# Side-chain swaps in a minibinder against an N-acetyltransferase domain protein

The target was an N-acetyltransferase domain-containing protein, possibly just one domain of it, and the binder was an 82-residue miniprotein. All structures and binding outcomes were computed from models of the complex, and none was measured.

Target sequence: MKIIETERLYLRELLIDDKKELMKVLSNPESMEFYPNPFSEEKVEKWIQWNIENYKKYKHGLWAVILKEGEVFIGDCGITIQNIGDETVPEIGFHIIKEYCNRGFATEAALACKEYAFKILHYPEIFSYTAVRNIPSQKVAEKIGMRIYKYFEKYGEKQIVRVASNKVP

Starting binder: MDLLSPEEIDAFLRRHGLPPDNGFFSASFQNNPEGEPPESPEAYRAIALRRLRSFAKFLPRPYAEIERDPGFRRFLALLEGR

The site centred on a stretch of the target from I81 to P90, where two strands flank a loop containing the acidic D86. Y58 and the Y123–E125 segment lay alongside. The starting binder engaged this surface mainly through I47, R50, R51, S54, F55, K57 and F58 of its second helix. Each candidate was made from the best design so far, called the working design, and compared with it.

## G23A and S54D

G23A and S54D, when placed in the starting design, shifted predicted binding unfavorably. Binder G23, in a loop, had made a backbone hydrogen bond to target Y58. S54, in helix 2, had rested against target E87 and hydrogen-bonded to the backbone of T88.

The candidate had no reliable docked model. An aspartate might be repelled by E87, and alanine might restrict a loop shape that glycine allowed, but the effects could not be separated. Neither swap was kept.

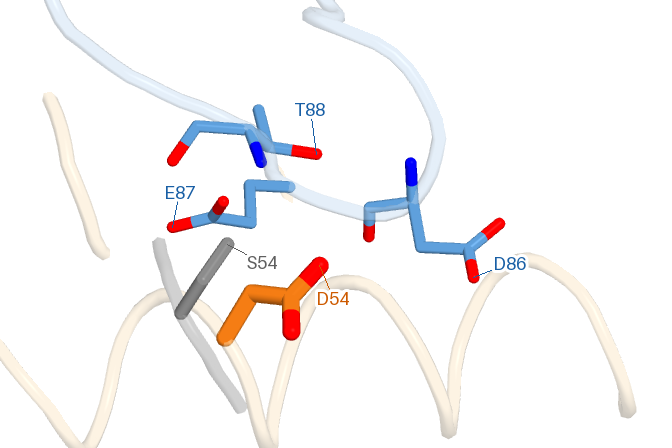
S54D near target D86, E87 and T88, with the old side chain gray, the new one orange and target residues blue. In every panel, a dashed line is a polar contact in that particular model; the description keeps to bonds found in a majority of the models.

## E34K and R50Y

The E34K/R50Y candidate was modelled as likely to bind less tightly than the working design. The binder's loop residue E34 had lain against target K154 and Y155, while R50 in helix 2 had formed a salt bridge with target D86.

Where the candidate sat was uncertain. Both swaps plausibly spoiled a charge match, since one put lysine beside a lysine and the other removed a positive partner of D86. Both were dropped.

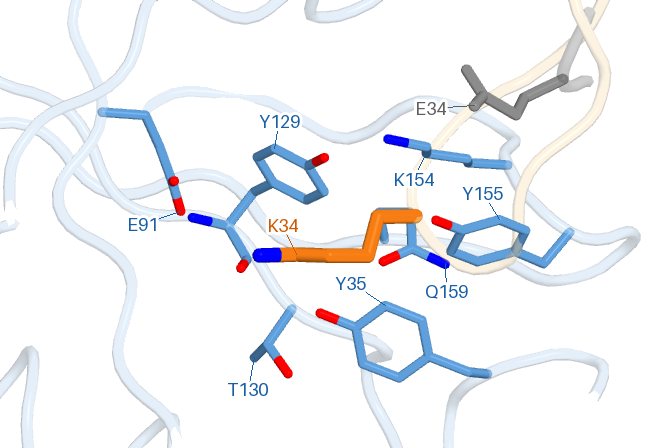
E34K laid onto the earlier pose, with target residues including Y35, K154 and Y155.

## A27Y and S28A

The A27Y/S28A candidate was compared with the working design, and its predicted binding was judged worse. Both binder loop residues had only grazed target N83 and T88, with A27 also brushing Y58 and I81.

No dependable pose emerged, and such light contacts explained little. Tyrosine may have been too bulky, or the serine hydroxyl may have helped shape the loop. The working design stood.

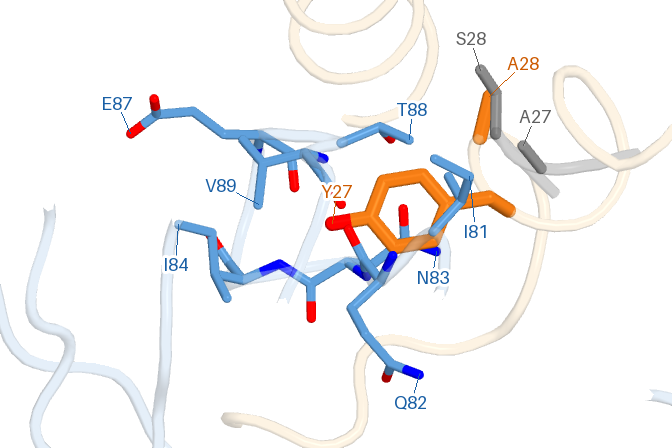
A27Y and S28A laid onto the earlier pose, with target residues including I81, N83 and T88.

## P20A and N31D

P20A with N31D probably left the binder holding the target more tightly, according to the models. Both sat in the binder's long loop. P20 had lacked any stable contact, and A20 just reached target N83. N31 had skimmed target I81 and N83, whereas D31 had no consistent partner.

These contacts did not account for the gain. The pose shifted, so replacing a rigid proline or adding a charge may have let the loop settle differently. Both swaps entered the working design.

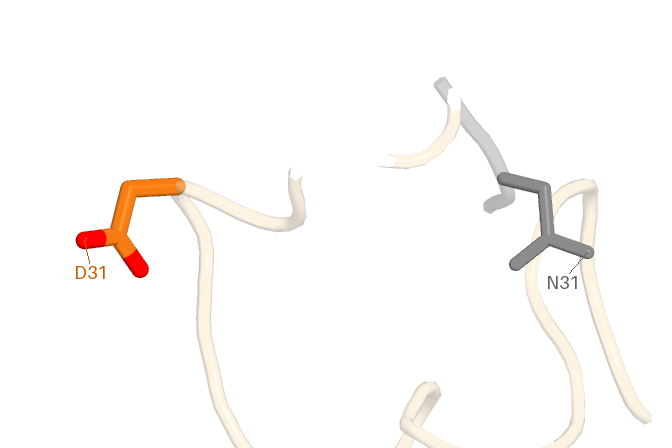
N31D, with the old binder laid onto the new pose and no target residue near enough to draw.

## F24Y and R50L

F24Y with R50L gave a large loss in predicted affinity. Binder F24 had made no lasting target contact from its loop, while R50 still paired with target D86.

The complex could not be modelled with confidence. Leucine, like tyrosine earlier, could not replace the arginine's charge, which suggested that the salt bridge mattered. A cost from the new hydroxyl at position 24 remained possible. The pair was discarded.

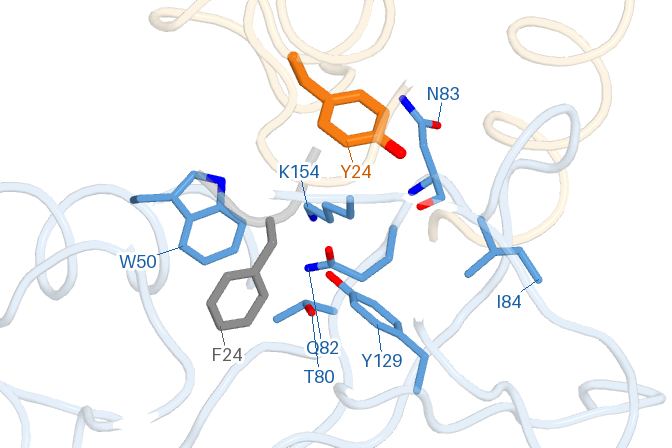
F24Y laid onto the earlier pose, with target residues including W50, Q82 and N83.

## A20R

Set against the working design, the A20R candidate was predicted to bind about the same. The binder's loop traded a faint touch on target N83 for an equally faint one on target K57. The pose moved, and binder F55 gained a backbone-to-backbone hydrogen bond with target T88.

That so different a side chain changed so little suggested a tolerant position at the interface edge. Alanine stayed.

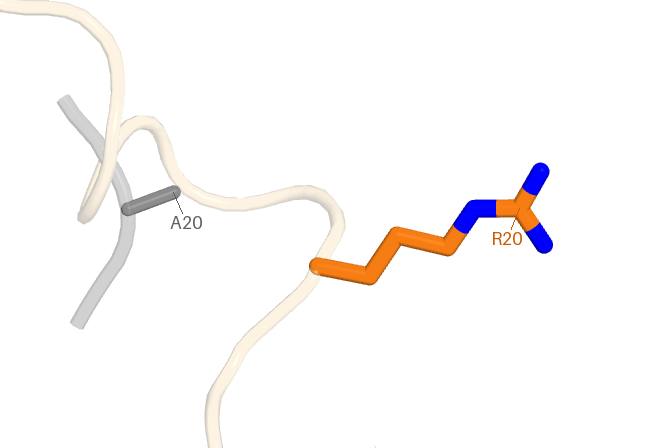
A20R, with the old binder laid onto the new pose and no target residue close enough to show.

## R51F and K57R

Introducing R51F and K57R into helix 2 moved predicted binding in an unfavorable direction. Binder R51 had packed against target N83, D86 and E87, hydrogen-bonded to the backbone of G85, and joined its own backbone to that of D86. Binder K57 had formed a salt bridge with target E125.

The candidate's placement was unresolved. K57R preserved a positive charge, whereas phenylalanine offered neither charge nor side-chain hydrogen bonds to the acidic loop. R51F was therefore the likelier cause, though it was not tested alone. Neither swap was retained.

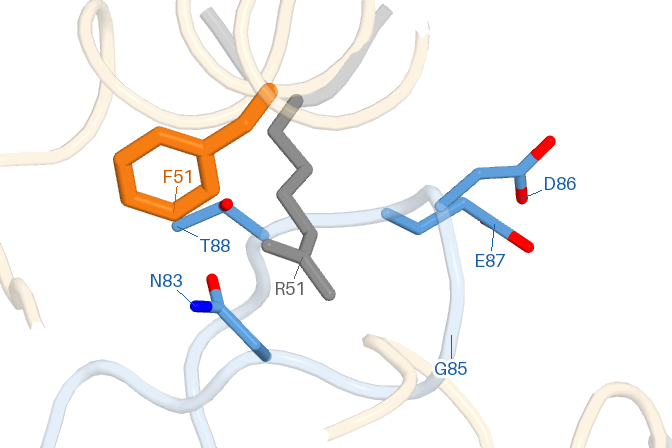
R51F laid onto the earlier pose, beside target N83, G85, D86, E87 and T88.

## R51D and S54R

As modelled, the R51D/S54R candidate looked likely to bind far less tightly than the working design. Binder R51 and S54, a helical turn apart, had together held the target from N83 to T88.

No trustworthy pose remained. Aspartate at 51 would face the like charges of target D86 and E87. Arginine at 54 might suit E87 electrostatically, but could be too long for a place where serine reached the target backbone. Both swaps were set aside.

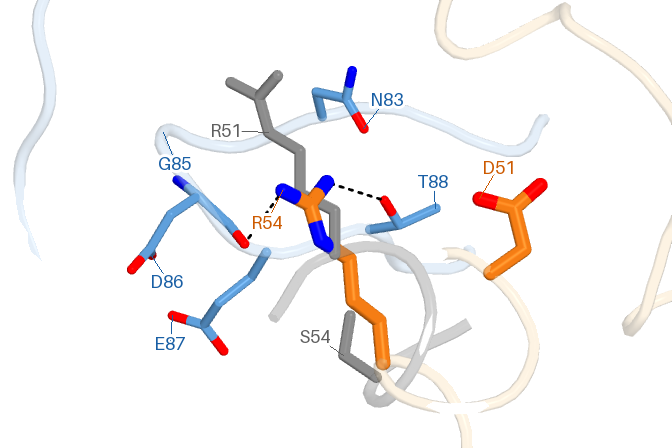
S54R and R51D with target N83, G85, D86, E87 and T88.

## D21S and R51Y

Weighed against the working design, the D21S/R51Y candidate had worse computed binding. Binder D21, in the long loop, had only brushed target N83, while R51 had been closely engaged with the acidic loop.

Again the docking was uncertain. Phenylalanine, aspartate and tyrosine at 51 had now all accompanied losses, consistent with a need for arginine's charge and reach, although each came with another swap. The working design was unchanged.

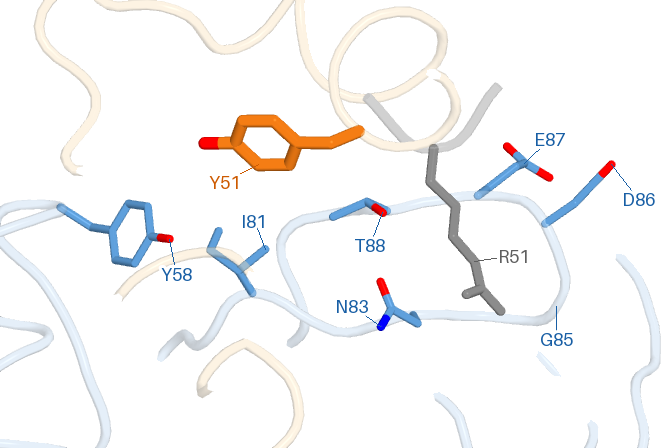
R51Y with target residues including N83, G85, D86 and E87.

## K57R and L59E

K57R with L59E was expected to leave the binder gripping the target much more tightly. Binder R57 kept the salt bridge that lysine had made with target E125. Just past helix 2, L59 had had no regular partner, whereas E59 packed against target Y58. The pose shifted, bringing binder L18 onto target I81.

Arginine's broad charged group may have paired better with E125, and glutamate could lie along a tyrosine while keeping its tip hydrated. Credit could not be divided, but the result fitted R51F having caused the earlier loss involving K57R. Both swaps were carried forward.

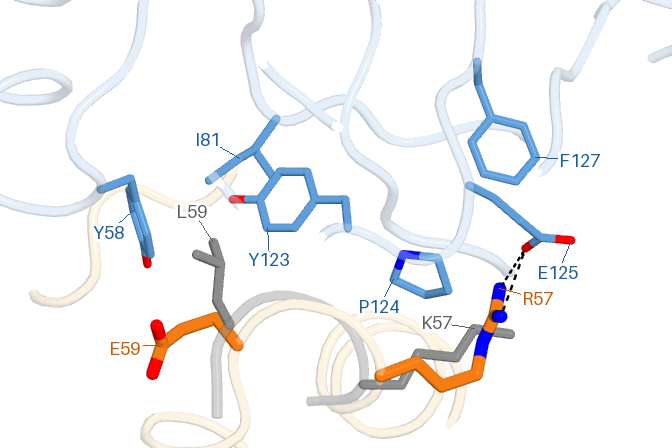
K57R and L59E with target residues including Y58, Y123 and E125.

## F25Y

F25Y brought a loss in predicted affinity. Neither ring at this binder loop position touched the target consistently, yet the pose changed. Binder P19 gained packing on target T88, but H16 lost its backbone hydrogen bond to target Y58, L18 left target I81, and E59 left Y58.

The added hydroxyl seemed to act indirectly, perhaps by disturbing how the loop packed. Phenylalanine was retained.

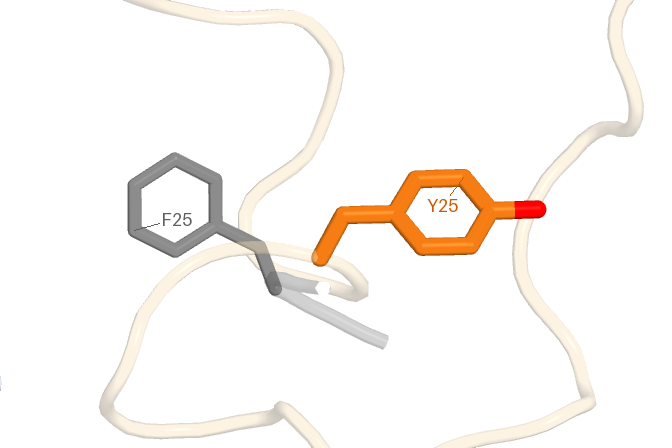
F25Y, with no target residue within drawing range.

## F29H and F58W

Next to the working design, the F29H/F58W candidate was predicted to bind more weakly. Binder F29 had packed from its loop against target W47 and W50, and the smaller, more polar histidine lost that hold. In helix 2, W58 kept the contacts of F58 with target V89, P90, P124 and E125, but exchanged Y123 for F127.

In the altered pose, binder E34 met target P36, R51 made a backbone hydrogen bond to target T88, and E59 hydrogen-bonded to target Y123. However, the H16 bond to target Y58, the L18 packing on target I81 and the R57 salt bridge all disappeared. Lost nonpolar packing or displacement by the larger tryptophan could each explain the result. Neither swap was adopted.

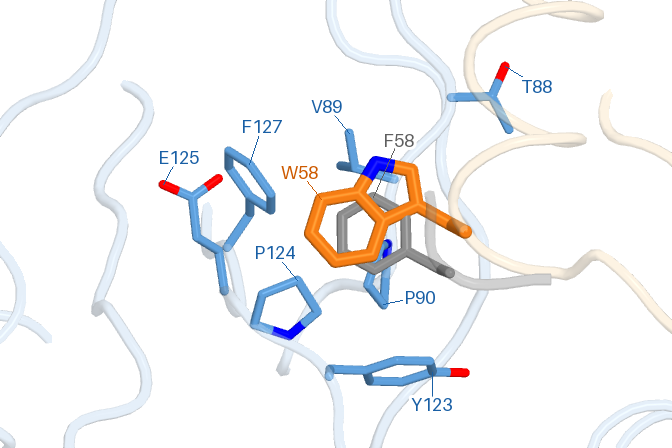
F58W with target residues including V89, P90, P124, E125 and F127.

## P62V

P62V, placed in the working design, shifted predicted binding favorably. In the binder's third helix, proline had only grazed target Y58, while valine packed against both Y58 and target K57. As the pose adjusted, the backbone hydrogen bond from binder H16 moved from target Y58 to K57. Binder P19 and S54 gained packing on target T88, and L18 left target I81.

Valine's branched, nonpolar side chain probably fitted better against the tyrosine ring and the lysine's hydrocarbon stem. The swap joined the working design.

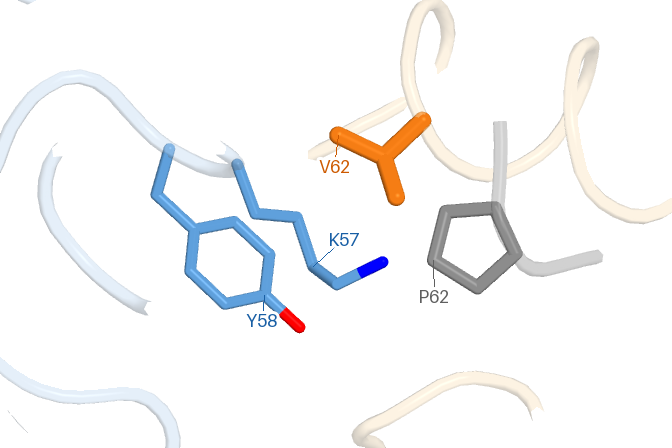
P62V beside target K57 and Y58, with the old binder laid onto the new pose.

## F29L

Taken alone, F29L was predicted to bind about as tightly as the working design. Binder F29 had by now packed against target F39, K43 and W47. Leucine made only glancing contact with target F39, K43, K154 and Y155.

The aromatic packing thus appeared dispensable, at least with a nonpolar replacement, and the earlier F29H/F58W loss could not simply be blamed on removing phenylalanine at 29. F29 stayed.

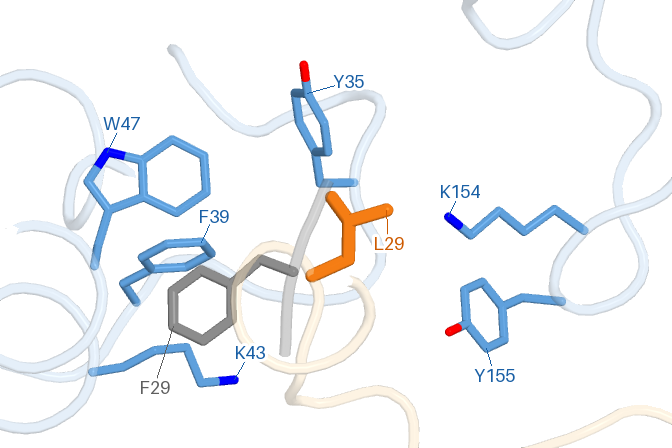
F29L with target residues including F39, K43, W47, K154 and Y155.

## D31N

The D31N candidate was compared with the working design, and its modelled binding was judged roughly equivalent. In the current pose, the binder's loop residue D31 had formed a salt bridge with target K43. The restored asparagine found no stable partner.

The bridge apparently added little, perhaps because water competes well for exposed charges. This also cautioned against crediting N31D for the earlier gain. D31 was kept.

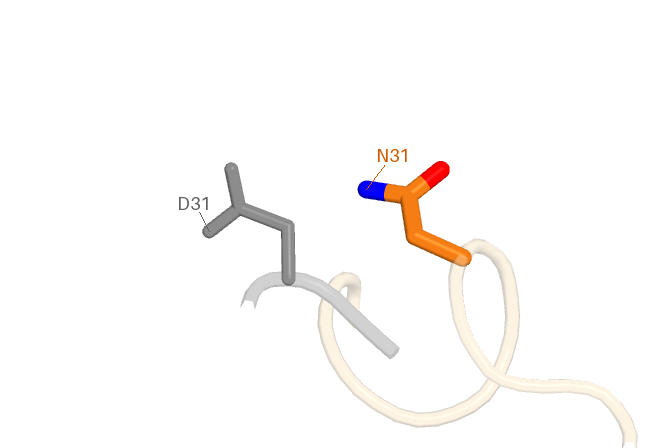
D31N, with the old binder laid onto the new pose and no target residue near enough to appear.

## The best design

The best design carried P20A, N31D, K57R, L59E and P62V. Its predicted binding was far better than that of the starting design, and its interface was modelled with confidence.

Final binder: MDLLSPEEIDAFLRRHGLPADNGFFSASFQDNPEGEPPESPEAYRAIALRRLRSFARFEPRVYAEIERDPGFRRFLALLEGR

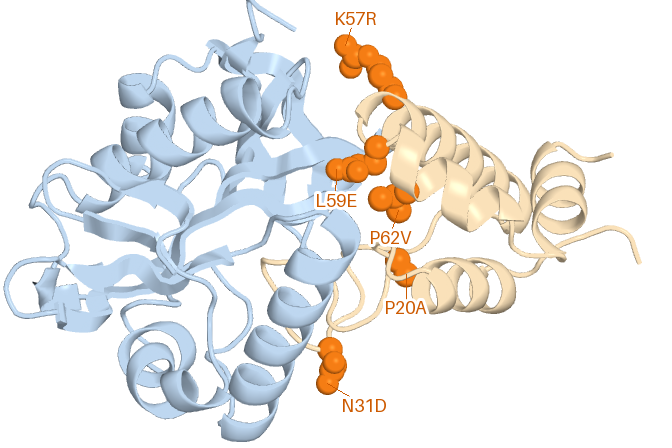
The whole final complex, with the target pale blue, the binder pale orange and side chains that differ from the start as orange spheres.

## What the target wants

The predictions favored an interface carried by binder helix 2. Arginines at 50 and 51, supported by I47, met the target's acidic loop around D86. A small serine at 54 reached the backbone of target T88, and a positive side chain at 57, arginine in the best design, paired with target E125. Binder F55 packed on target Y58, I81 and T88, while binder F58 covered target V89, P90, Y123–E125 and F127.

Beyond that helix, the models favored valine at 62 against target K57 and Y58, and glutamate at 59, which finally packed on target Y58 and hydrogen-bonded to Y123. In the binder's long loop, P19 lay along target I81–N83 and T88, and F25 and A27 rested on target W50. Positions 20, 29 and 31 tolerated arginine, leucine and asparagine, respectively.

The predictions disfavored tyrosine at 25. They also argued against replacing R50 or R51, putting a charged side chain at 54, or combining F29H with F58W, although those warnings all came from paired swaps.